User: The target is a DUF3168 domain-containing protein from Methanosarcinaceae, and the starting design is a 64-residue minibinder.

Target: MTSVHGALRNLLLQDSSVADLISDRIYPLRLPLDCQMPAISIHKISNPIDHVTGFATPRYQFSCWSGTYAQVQQLSDAVIECLNRYKGVADGNPIKQIAYLDSHDAIEDGSGIFHIPIDFKIIHMR

Starting design: MSPRERKRLERAHYHAQDRYIATFQEWKALRGGGVEPSPELEARLAFWRRLFFRLFLIAKADRQ

Predicted starting complex, target first:
């Protein structure tokens, strides 16, 4: 079964700049307790559907996590380059466009864990 | 640590993570609308972030 969520995951895992940093450490919603860093977690924020046209425009948030500022920045840049303005068929899902919406500066509170959340809009029919 | 203790740590970790992300979305929605988040919201966000990170680091230290 290929969903938009699974297609986005696979786009990231196929990108060498992303995969070199995280290996296969992409998770839905939550990082596992034993998670090594850097890693990505994925959260669907909303999924509005235009009831006239049938287009869905879900908003997804990709959280990048790392123990260093440099690495979390590198990962976030790689994610944005991989996904922004993507158009194509991803795992059988016709995607009209993936649009970068925003991100936040690295969030850190002295613990040595950095978090960069990145929001995208995915425009697709179905 | 025992399997039972680890499961309790895991539940606490997931809860704090869920609360951090939910509180972050609330904070972000206000900032996106041009509204300055209240000090109370900032404190809640910082609390859940610190708890989530602390529980994660406890698990990491256990593996050493």
């Amino acid at each position: 079964m290929t969903s938009v969520h699974g297609a986005l995951r696979n786009l990231l895992l196929q990108d060498s700049s992303v995969a070199d940093l995280i290996s296969d450490r992409i998770y839905p919603l939550r990082l596992p307790l034993d998670c090594q860093m850097p890693a990505i977690s994925i959260h669907k924020i909303s999924n509005p559907i235009d009831h006239v046209t049938g287009f869905a425009t879900p908003r997804y948030q990709f959280s990048c996590w790392s123990g260093t500022y440099a690495q979390v920045q590198q990962l976030s840049d790689a994610v944005i380059e991989c996904l922004n303005r993507y158009k194509g068929v991803a795992d059988g899902n016709p995607i009209k466009q993936i649009a970068y919406l925003d991100s936040h500066d690295a969030i850190e509170d002295g613990s040595g864990i950095f978090h960069i959340p990145i929001d995208f809009k995915i425009i697709h029919m179905r | 640590m025992s399997p039972r203790e680890r499961k309790r740590l895991e539940r606490a970790h997931y809860h704090a993570q869920d609360r951090y992300i939910a509180t972050f979305q609330e904070w972000k929605a206000l900032r996106g609308g041009g509204v300055e988040p209240s000090p109370e919201l900032e404190a809640r966000l910082a609390f859940w972030r610190r708890l989530f990170f602390r529980l994660f680091l406890i698990a990491k230290a256990d593996r050493q």

How does the binder sit?

Model: It lays two helices against the target. Helix 1 runs from the target's loop around Arg30, Leu33 and Asp34 across strands bearing Gln61, Trp65 and His115. Helix 2 covers the target's Trp65 and Ile113 and returns to that loop. All structures and outcomes here are computed, not measured, with each effect drawn from comparing predicted interfaces.

User: What happens when the binder takes Ile21 to Met and Gln25 to Asn?

Model: The pair is predicted to strengthen binding, and this mutant becomes the incumbent, the design that further mutations build on. In helix 1, Met21 keeps isoleucine's contact with target His43 and also reaches Trp65 and His115. Asn25 still hydrogen-bonds to target Gln61 but leaves Ile45. Flexible methionine may fit these rings better, though neither mutation is tested alone.

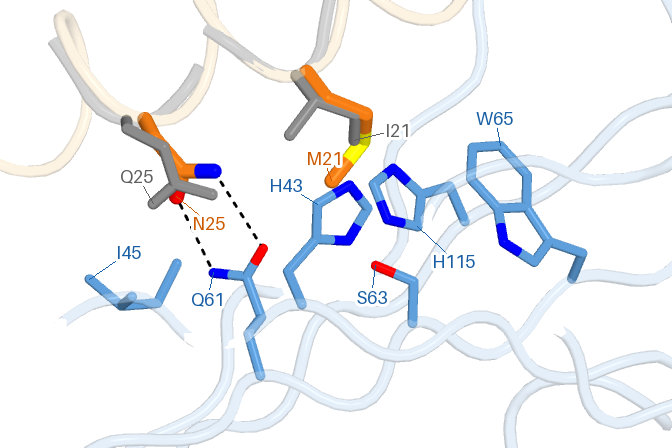
Ile21 to Met and Gln25 to Asn near target His43, Gln61, Trp65 and His115, with old side chains gray, new ones orange and target residues blue. The close-ups each come from a single predicted structure, whose polar contacts are dashed; only those that persist from model to model count as bonds in the text.

User: What about Tyr14 to His with Leu57 to Ala?

Model: Predicted binding is about the same, so the incumbent stays. His14 keeps target Arg30 and trades packing on Pro32 for a hydrogen bond to the Leu31 backbone. In helix 2, the small Ala57 loses target Ile113 and only grazes Ser111. Gains and losses may cancel.

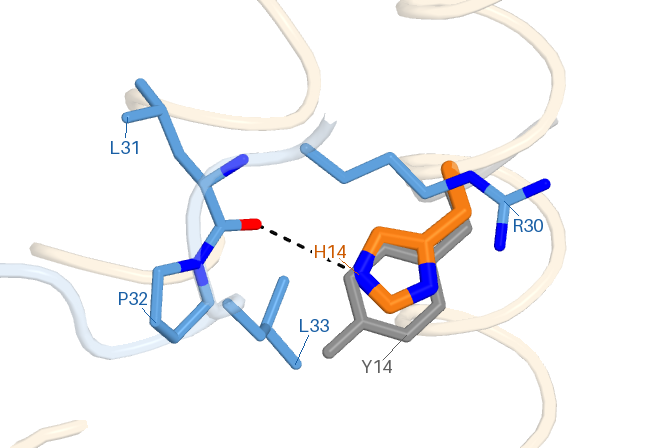
Tyr14 to His beside target Arg30, Leu31 and Pro32.

User: And Phe52 to Arg with Arg63 to Leu?

Model: This mutant is far less likely to bind, by the model, and is dropped. In the incumbent's helix 2, Phe52 rests on target Trp65 and Arg63 forms a salt bridge with target Asp34. The mutant cannot be placed reliably, so losing those interactions is only a plausible explanation.

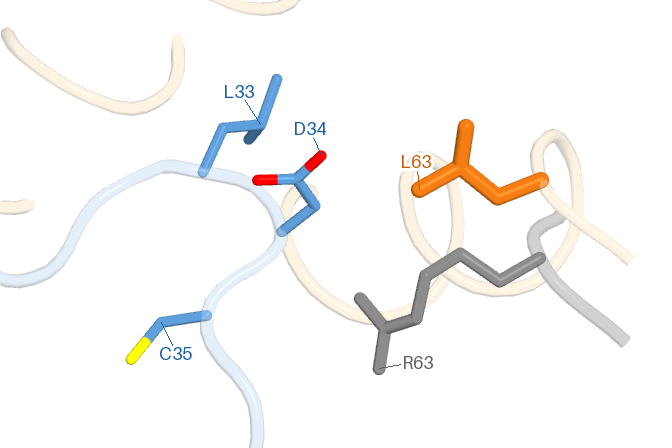
Arg63 to Leu with target Leu33, Asp34 and Cys35.

User: How do Asn25 to Arg and Phe53 to Tyr fare?

Model: They are predicted to weaken binding and are not kept. Arg25 touches target Ile45 but gives up the hydrogen bond to Gln61. Tyr53 stays against target Trp65, Ser111 and Ile113 while losing Asp109. Either the missing bond or the added hydroxyl could be responsible.

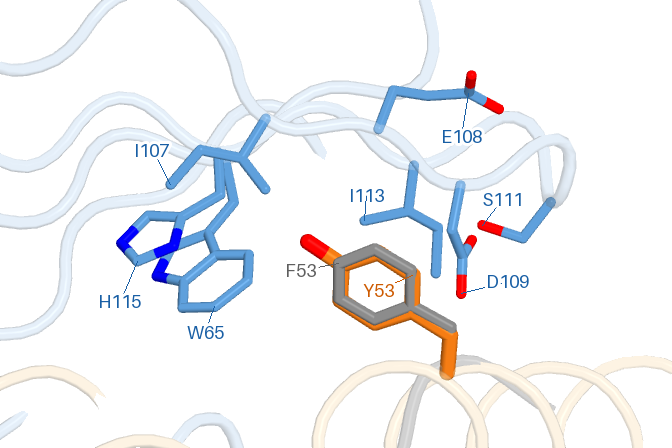
Phe53 to Tyr among target Trp65, Asp109, Ser111 and Ile113.

User: What does Arg6 to Trp do?

Model: It leaves predicted binding essentially unchanged, and the incumbent stands. Early in helix 1, Arg6 lies against target Leu33 and pairs with the charge of Asp34. Tryptophan lies against both, so its broad ring may make up for the lost salt bridge.

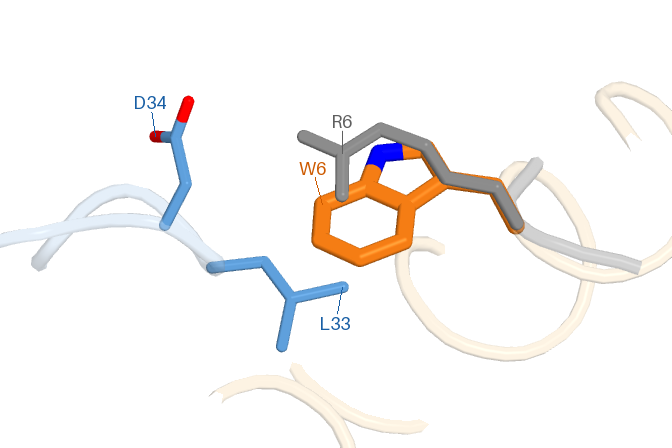
Arg6 to Trp beside target Leu33 and Asp34.

User: And Asp18 to Ser?

Model: By the model, binding becomes less likely, so Asp18 stays. This helix 1 aspartate sits against target Arg30 in a salt bridge. Serine offers only a hydrogen bond to that arginine, probably a poor substitute for an opposite charge.

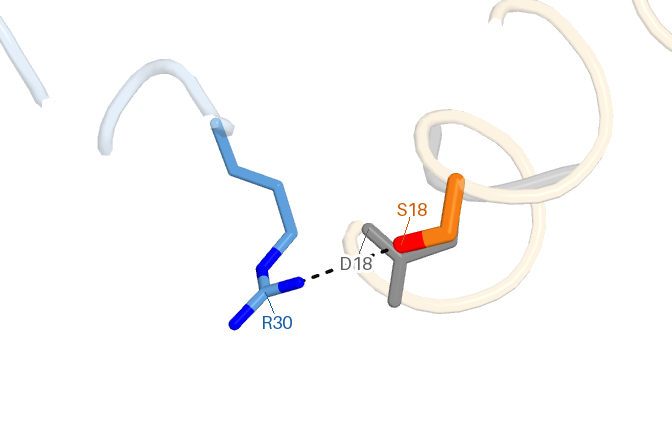
Asp18 to Ser beside target Arg30.

User: What if Arg6 to Trp comes with Ala59 to Gly?

Model: Together they are predicted to strengthen binding, giving a new incumbent. Trp6 again covers target Leu33 and Asp34, while Gly59 in helix 2 nearly loses alanine's contact with Leu33. Binder His13 gains a hydrogen bond to the backbone of target Leu31, and binder Phe56 now meets that leucine too. Since Trp6 alone changes little, removing the methyl group may help the loop settle, perhaps only alongside the tryptophan.

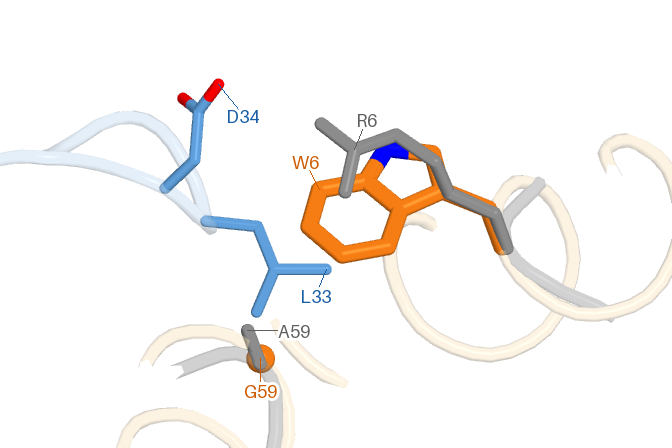
Arg6 to Trp and Ala59 to Gly around target Leu33 and Asp34.

User: What comes of Tyr20 to Asp with Asn25 to Thr?

Model: Much weaker binding is predicted, and the mutant is set aside. The incumbent's Tyr20 lies against target Trp65 and His115 and hydrogen-bonds to the histidine, while its Asn25 bonds to target Gln61. No dependable arrangement emerges for the mutant. A short acid may suit that aromatic patch poorly, but the two mutations cannot be separated.

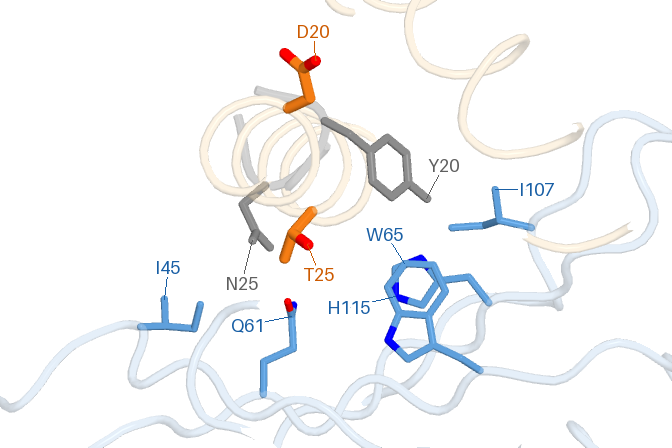
Tyr20 to Asp and Asn25 to Thr, overlaid on the earlier design's pose, near target Gln61, Trp65 and His115.

User: How about Phe56 to Met and Gly59 to Val?

Model: The mutant is about as likely to bind, by the model, so nothing is carried forward. Met56 keeps target Ile113 and gains Trp65, but lets go of Leu31, Leu33, Cys35 and Met37. The bulkier Val59 reaches target Leu33 and Asp34, which may compensate.

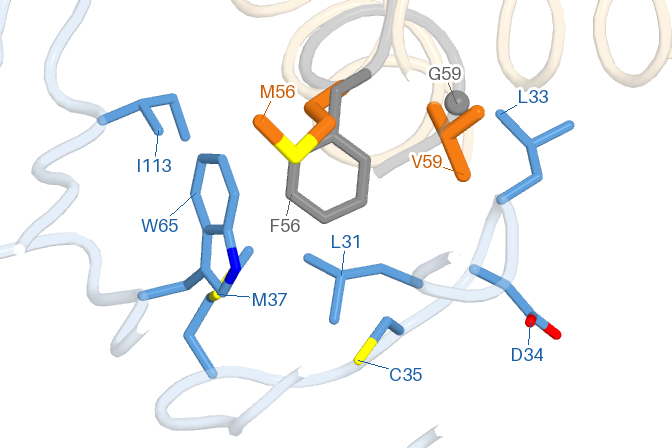
Phe56 to Met and Gly59 to Val with target Leu33, Asp34, Met37, Trp65 and Ile113.

User: And Phe53 to Met with Leu57 to Ile?

Model: These are predicted to weaken binding, and the incumbent holds. Met53 keeps target Trp65 and Ile113 and exchanges Asp109 for Ser111. Ile57 keeps target Ser111 but loses Ile113. Both positions remain hydrophobic, which suggests that shape matters along this part of helix 2.

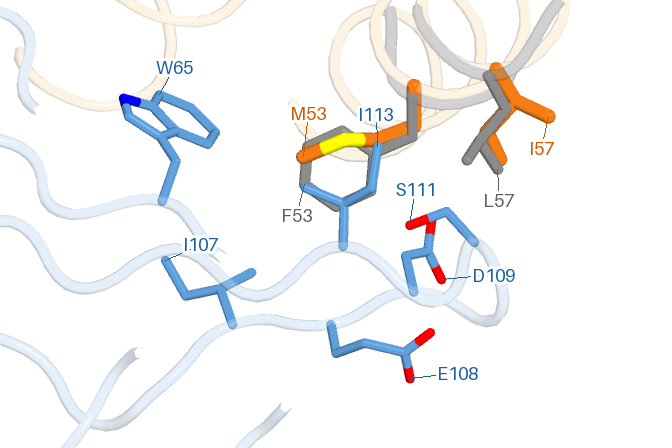
Phe53 to Met and Leu57 to Ile near target Trp65, Ser111 and Ile113.

User: What about Tyr14 to Phe and Arg49 to Tyr?

Model: The model makes this mutant far less likely to bind, and it is discarded. Phe14 touches target Arg30 as tyrosine does. Arg49 only skims target Ile107, Glu108 and Asp109, whereas Tyr49 presses on target Trp65, Glu108, Asp109 and Ser111 and hydrogen-bonds to the Ile107 and Ile113 backbones. However, binder Met21 and Phe53 both lose target Trp65, so the new contacts may displace more valuable ones.

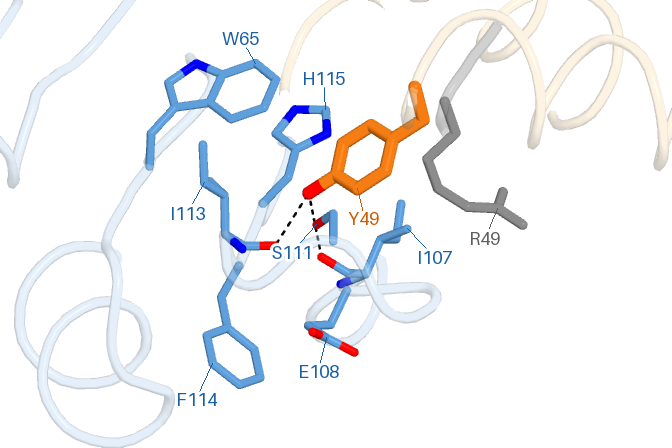
Arg49 to Tyr among target Trp65, Ile107, Glu108 and Ile113.

User: What does Phe56 to Trp do?

Model: It is predicted to strengthen binding, and the mutant becomes the incumbent. Trp56 retains target Leu31, Cys35, Met37 and Ile113, trades Leu33 for Trp65, and hydrogen-bonds to the Cys35 backbone. Binder Lys60 also gains target Cys35 and Met37. The larger ring seems to span loop and strand, and its NH supplies a donor that phenylalanine lacks.

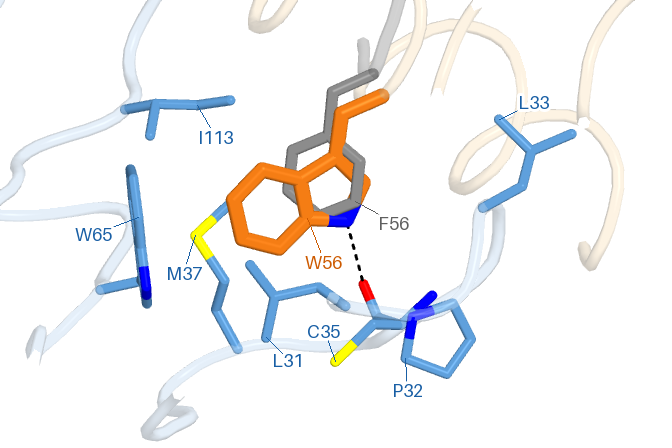
Phe56 to Trp among target Leu31, Cys35, Met37, Trp65 and Ile113.

User: And Phe52 to Met?

Model: Predicted binding weakens sharply, so Phe52 remains. Methionine still touches target Trp65, but binder Phe53 loses target Trp65 and Asp109, and binder Trp56 loses target Leu31. The rigid ring at 52 may hold its aromatic neighbours in place.

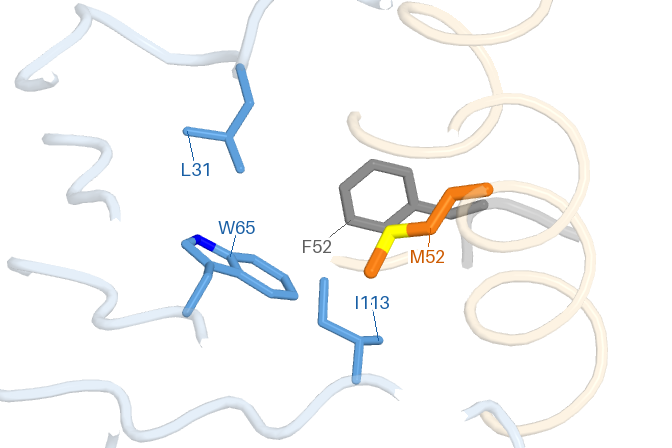
Phe52 to Met near target Leu31, Trp65 and Ile113.

User: How does Gln17 to Ile fare?

Model: This mutant is less likely to bind, by the model, and is not kept. Both side chains reach from helix 1 to target Arg30 and Leu31, but isoleucine cannot make glutamine's hydrogen bond to the Leu31 backbone. That loss probably accounts for the difference.

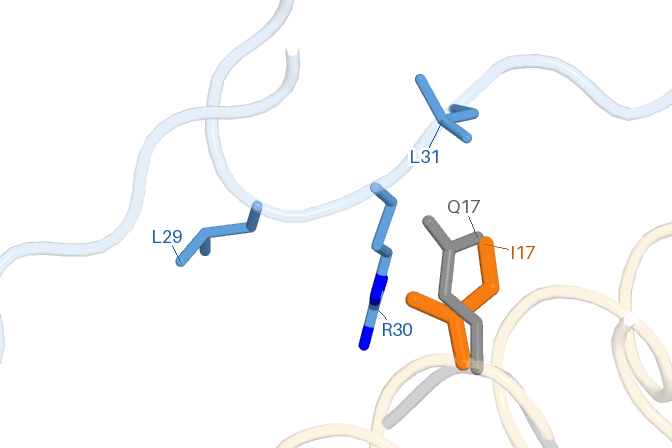
Gln17 to Ile beside target Leu29, Arg30 and Leu31.

User: What about Glu10 to Phe?

Model: The mutation is predicted to weaken binding, so Glu10 stays. Either residue rests on target Leu33 from helix 1, and binder His13 even gains target Pro32. The contacts do not explain this result.

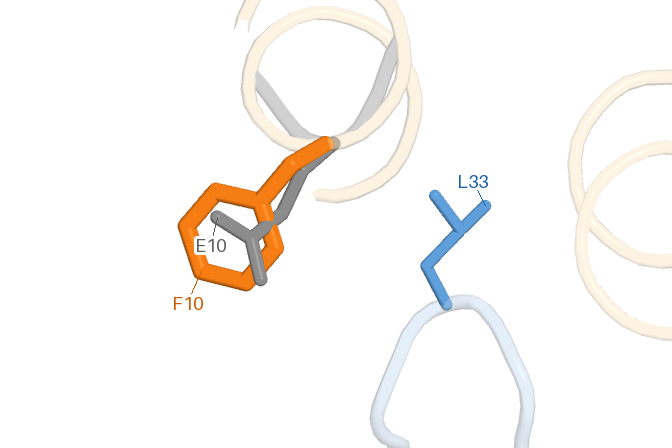
Glu10 to Phe beside target Leu33.

User: And Leu9 to Phe with Phe24 to Ile?

Model: Binding becomes far less likely, by the model, and the incumbent stands. Phe9 meets target Leu33 just as leucine does. Further along helix 1, Ile24 keeps target Ile107 but loses His104 and Pro117. Its shorter reach is a plausible cause, although Phe9 may contribute, since binder Trp6 and Gln17 lose packing on target Asp34 and Leu31, respectively.

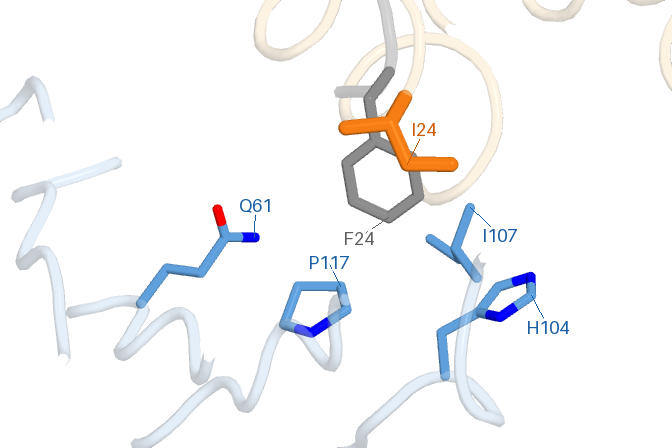
Phe24 to Ile near target His104, Ile107 and Pro117.

User: What happens with Phe52 to Lys?

Model: A large loss of binding is predicted, and the mutation is dropped. Lysine still lies against target Trp65, but binder Phe53 leaves that tryptophan, and binder Trp56 loses packing on target Leu31 and Cys35. As with methionine, a flexible chain seems unable to support the neighbouring rings, so charge need not be the main cause.

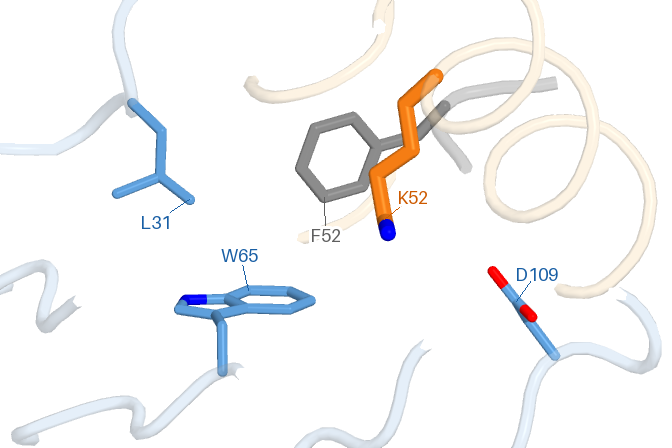
Phe52 to Lys near target Leu31, Trp65 and Asp109.

User: How about Tyr14 to Pro and Asn25 to Tyr?

Model: They are predicted to weaken binding greatly, leaving the incumbent in place. Pro14 still touches target Arg30, and Tyr25 keeps the hydrogen bond to target Gln61 while adding packing there and on Ile45. Binder Trp6, Gln17 and Lys60 lose packing on target Asp34, Leu31 and Cys35, respectively. Proline may distort helix 1, though the bulky tyrosine cannot be ruled out.

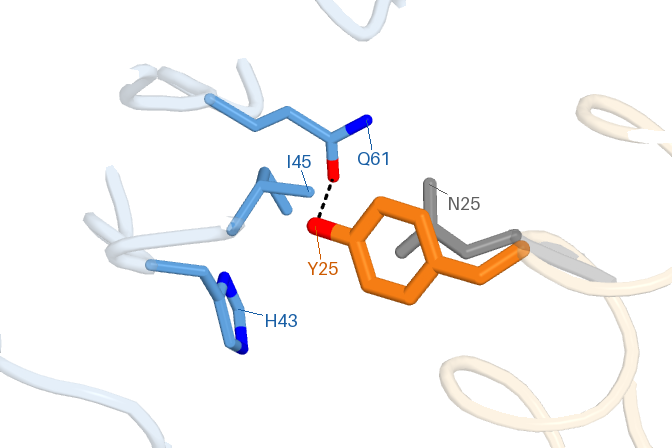
Asn25 to Tyr near target His43, Ile45 and Gln61.

User: Which design is best overall?

Model: It is the one carrying Arg6 to Trp, Ile21 to Met, Gln25 to Asn, Phe56 to Trp and Ala59 to Gly. By the model, it is far more likely to bind than the starting design, and its interface is predicted with confidence.

Final design: MSPREWKRLERAHYHAQDRYMATFNEWKALRGGGVEPSPELEARLAFWRRLFFRLWLIGKADRQ

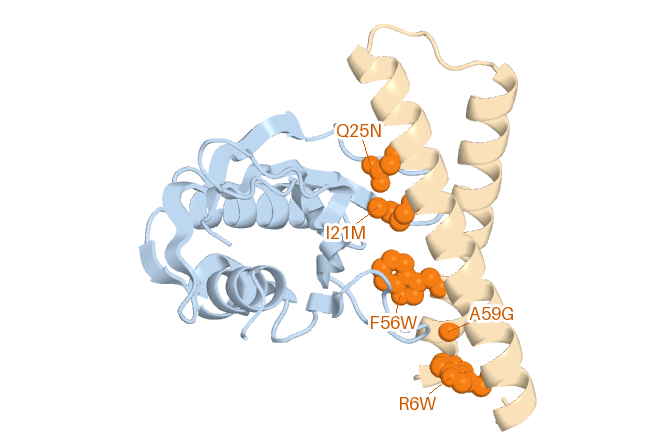
The final complex, with the target pale blue, the binder pale orange and side chains that differ from the start as orange spheres.

User: What does this target want from a binder?

Model: The predictions favor a largely aromatic cluster around target Trp65, formed by binder Tyr20, Met21, Phe52, Phe53 and Trp56. Single mutations give the clearest support to phenylalanine at 52 and tryptophan at 56. Binder Phe24, against target His104 and Pro117, also appears useful, though that evidence comes from a paired change.

At the target's loop, they favor matched polar groups: binder Gln17 for the backbone of target Leu31, and binder Asp18 for the charge of target Arg30. Binder Trp6 and Gly59 are favored together near target Leu33, and binder Asn25 maintains a hydrogen bond to target Gln61 on the strands.

They argue against flexible chains at binder position 52, phenylalanine at 10, and removing the hydrogen bond at 17 or the charge at 18. Paired mutations also cast doubt on proline at 14, aspartate at 20 and tyrosine at 49. Added contacts appear to be a poor trade when they pull the binder's cluster away from target Trp65.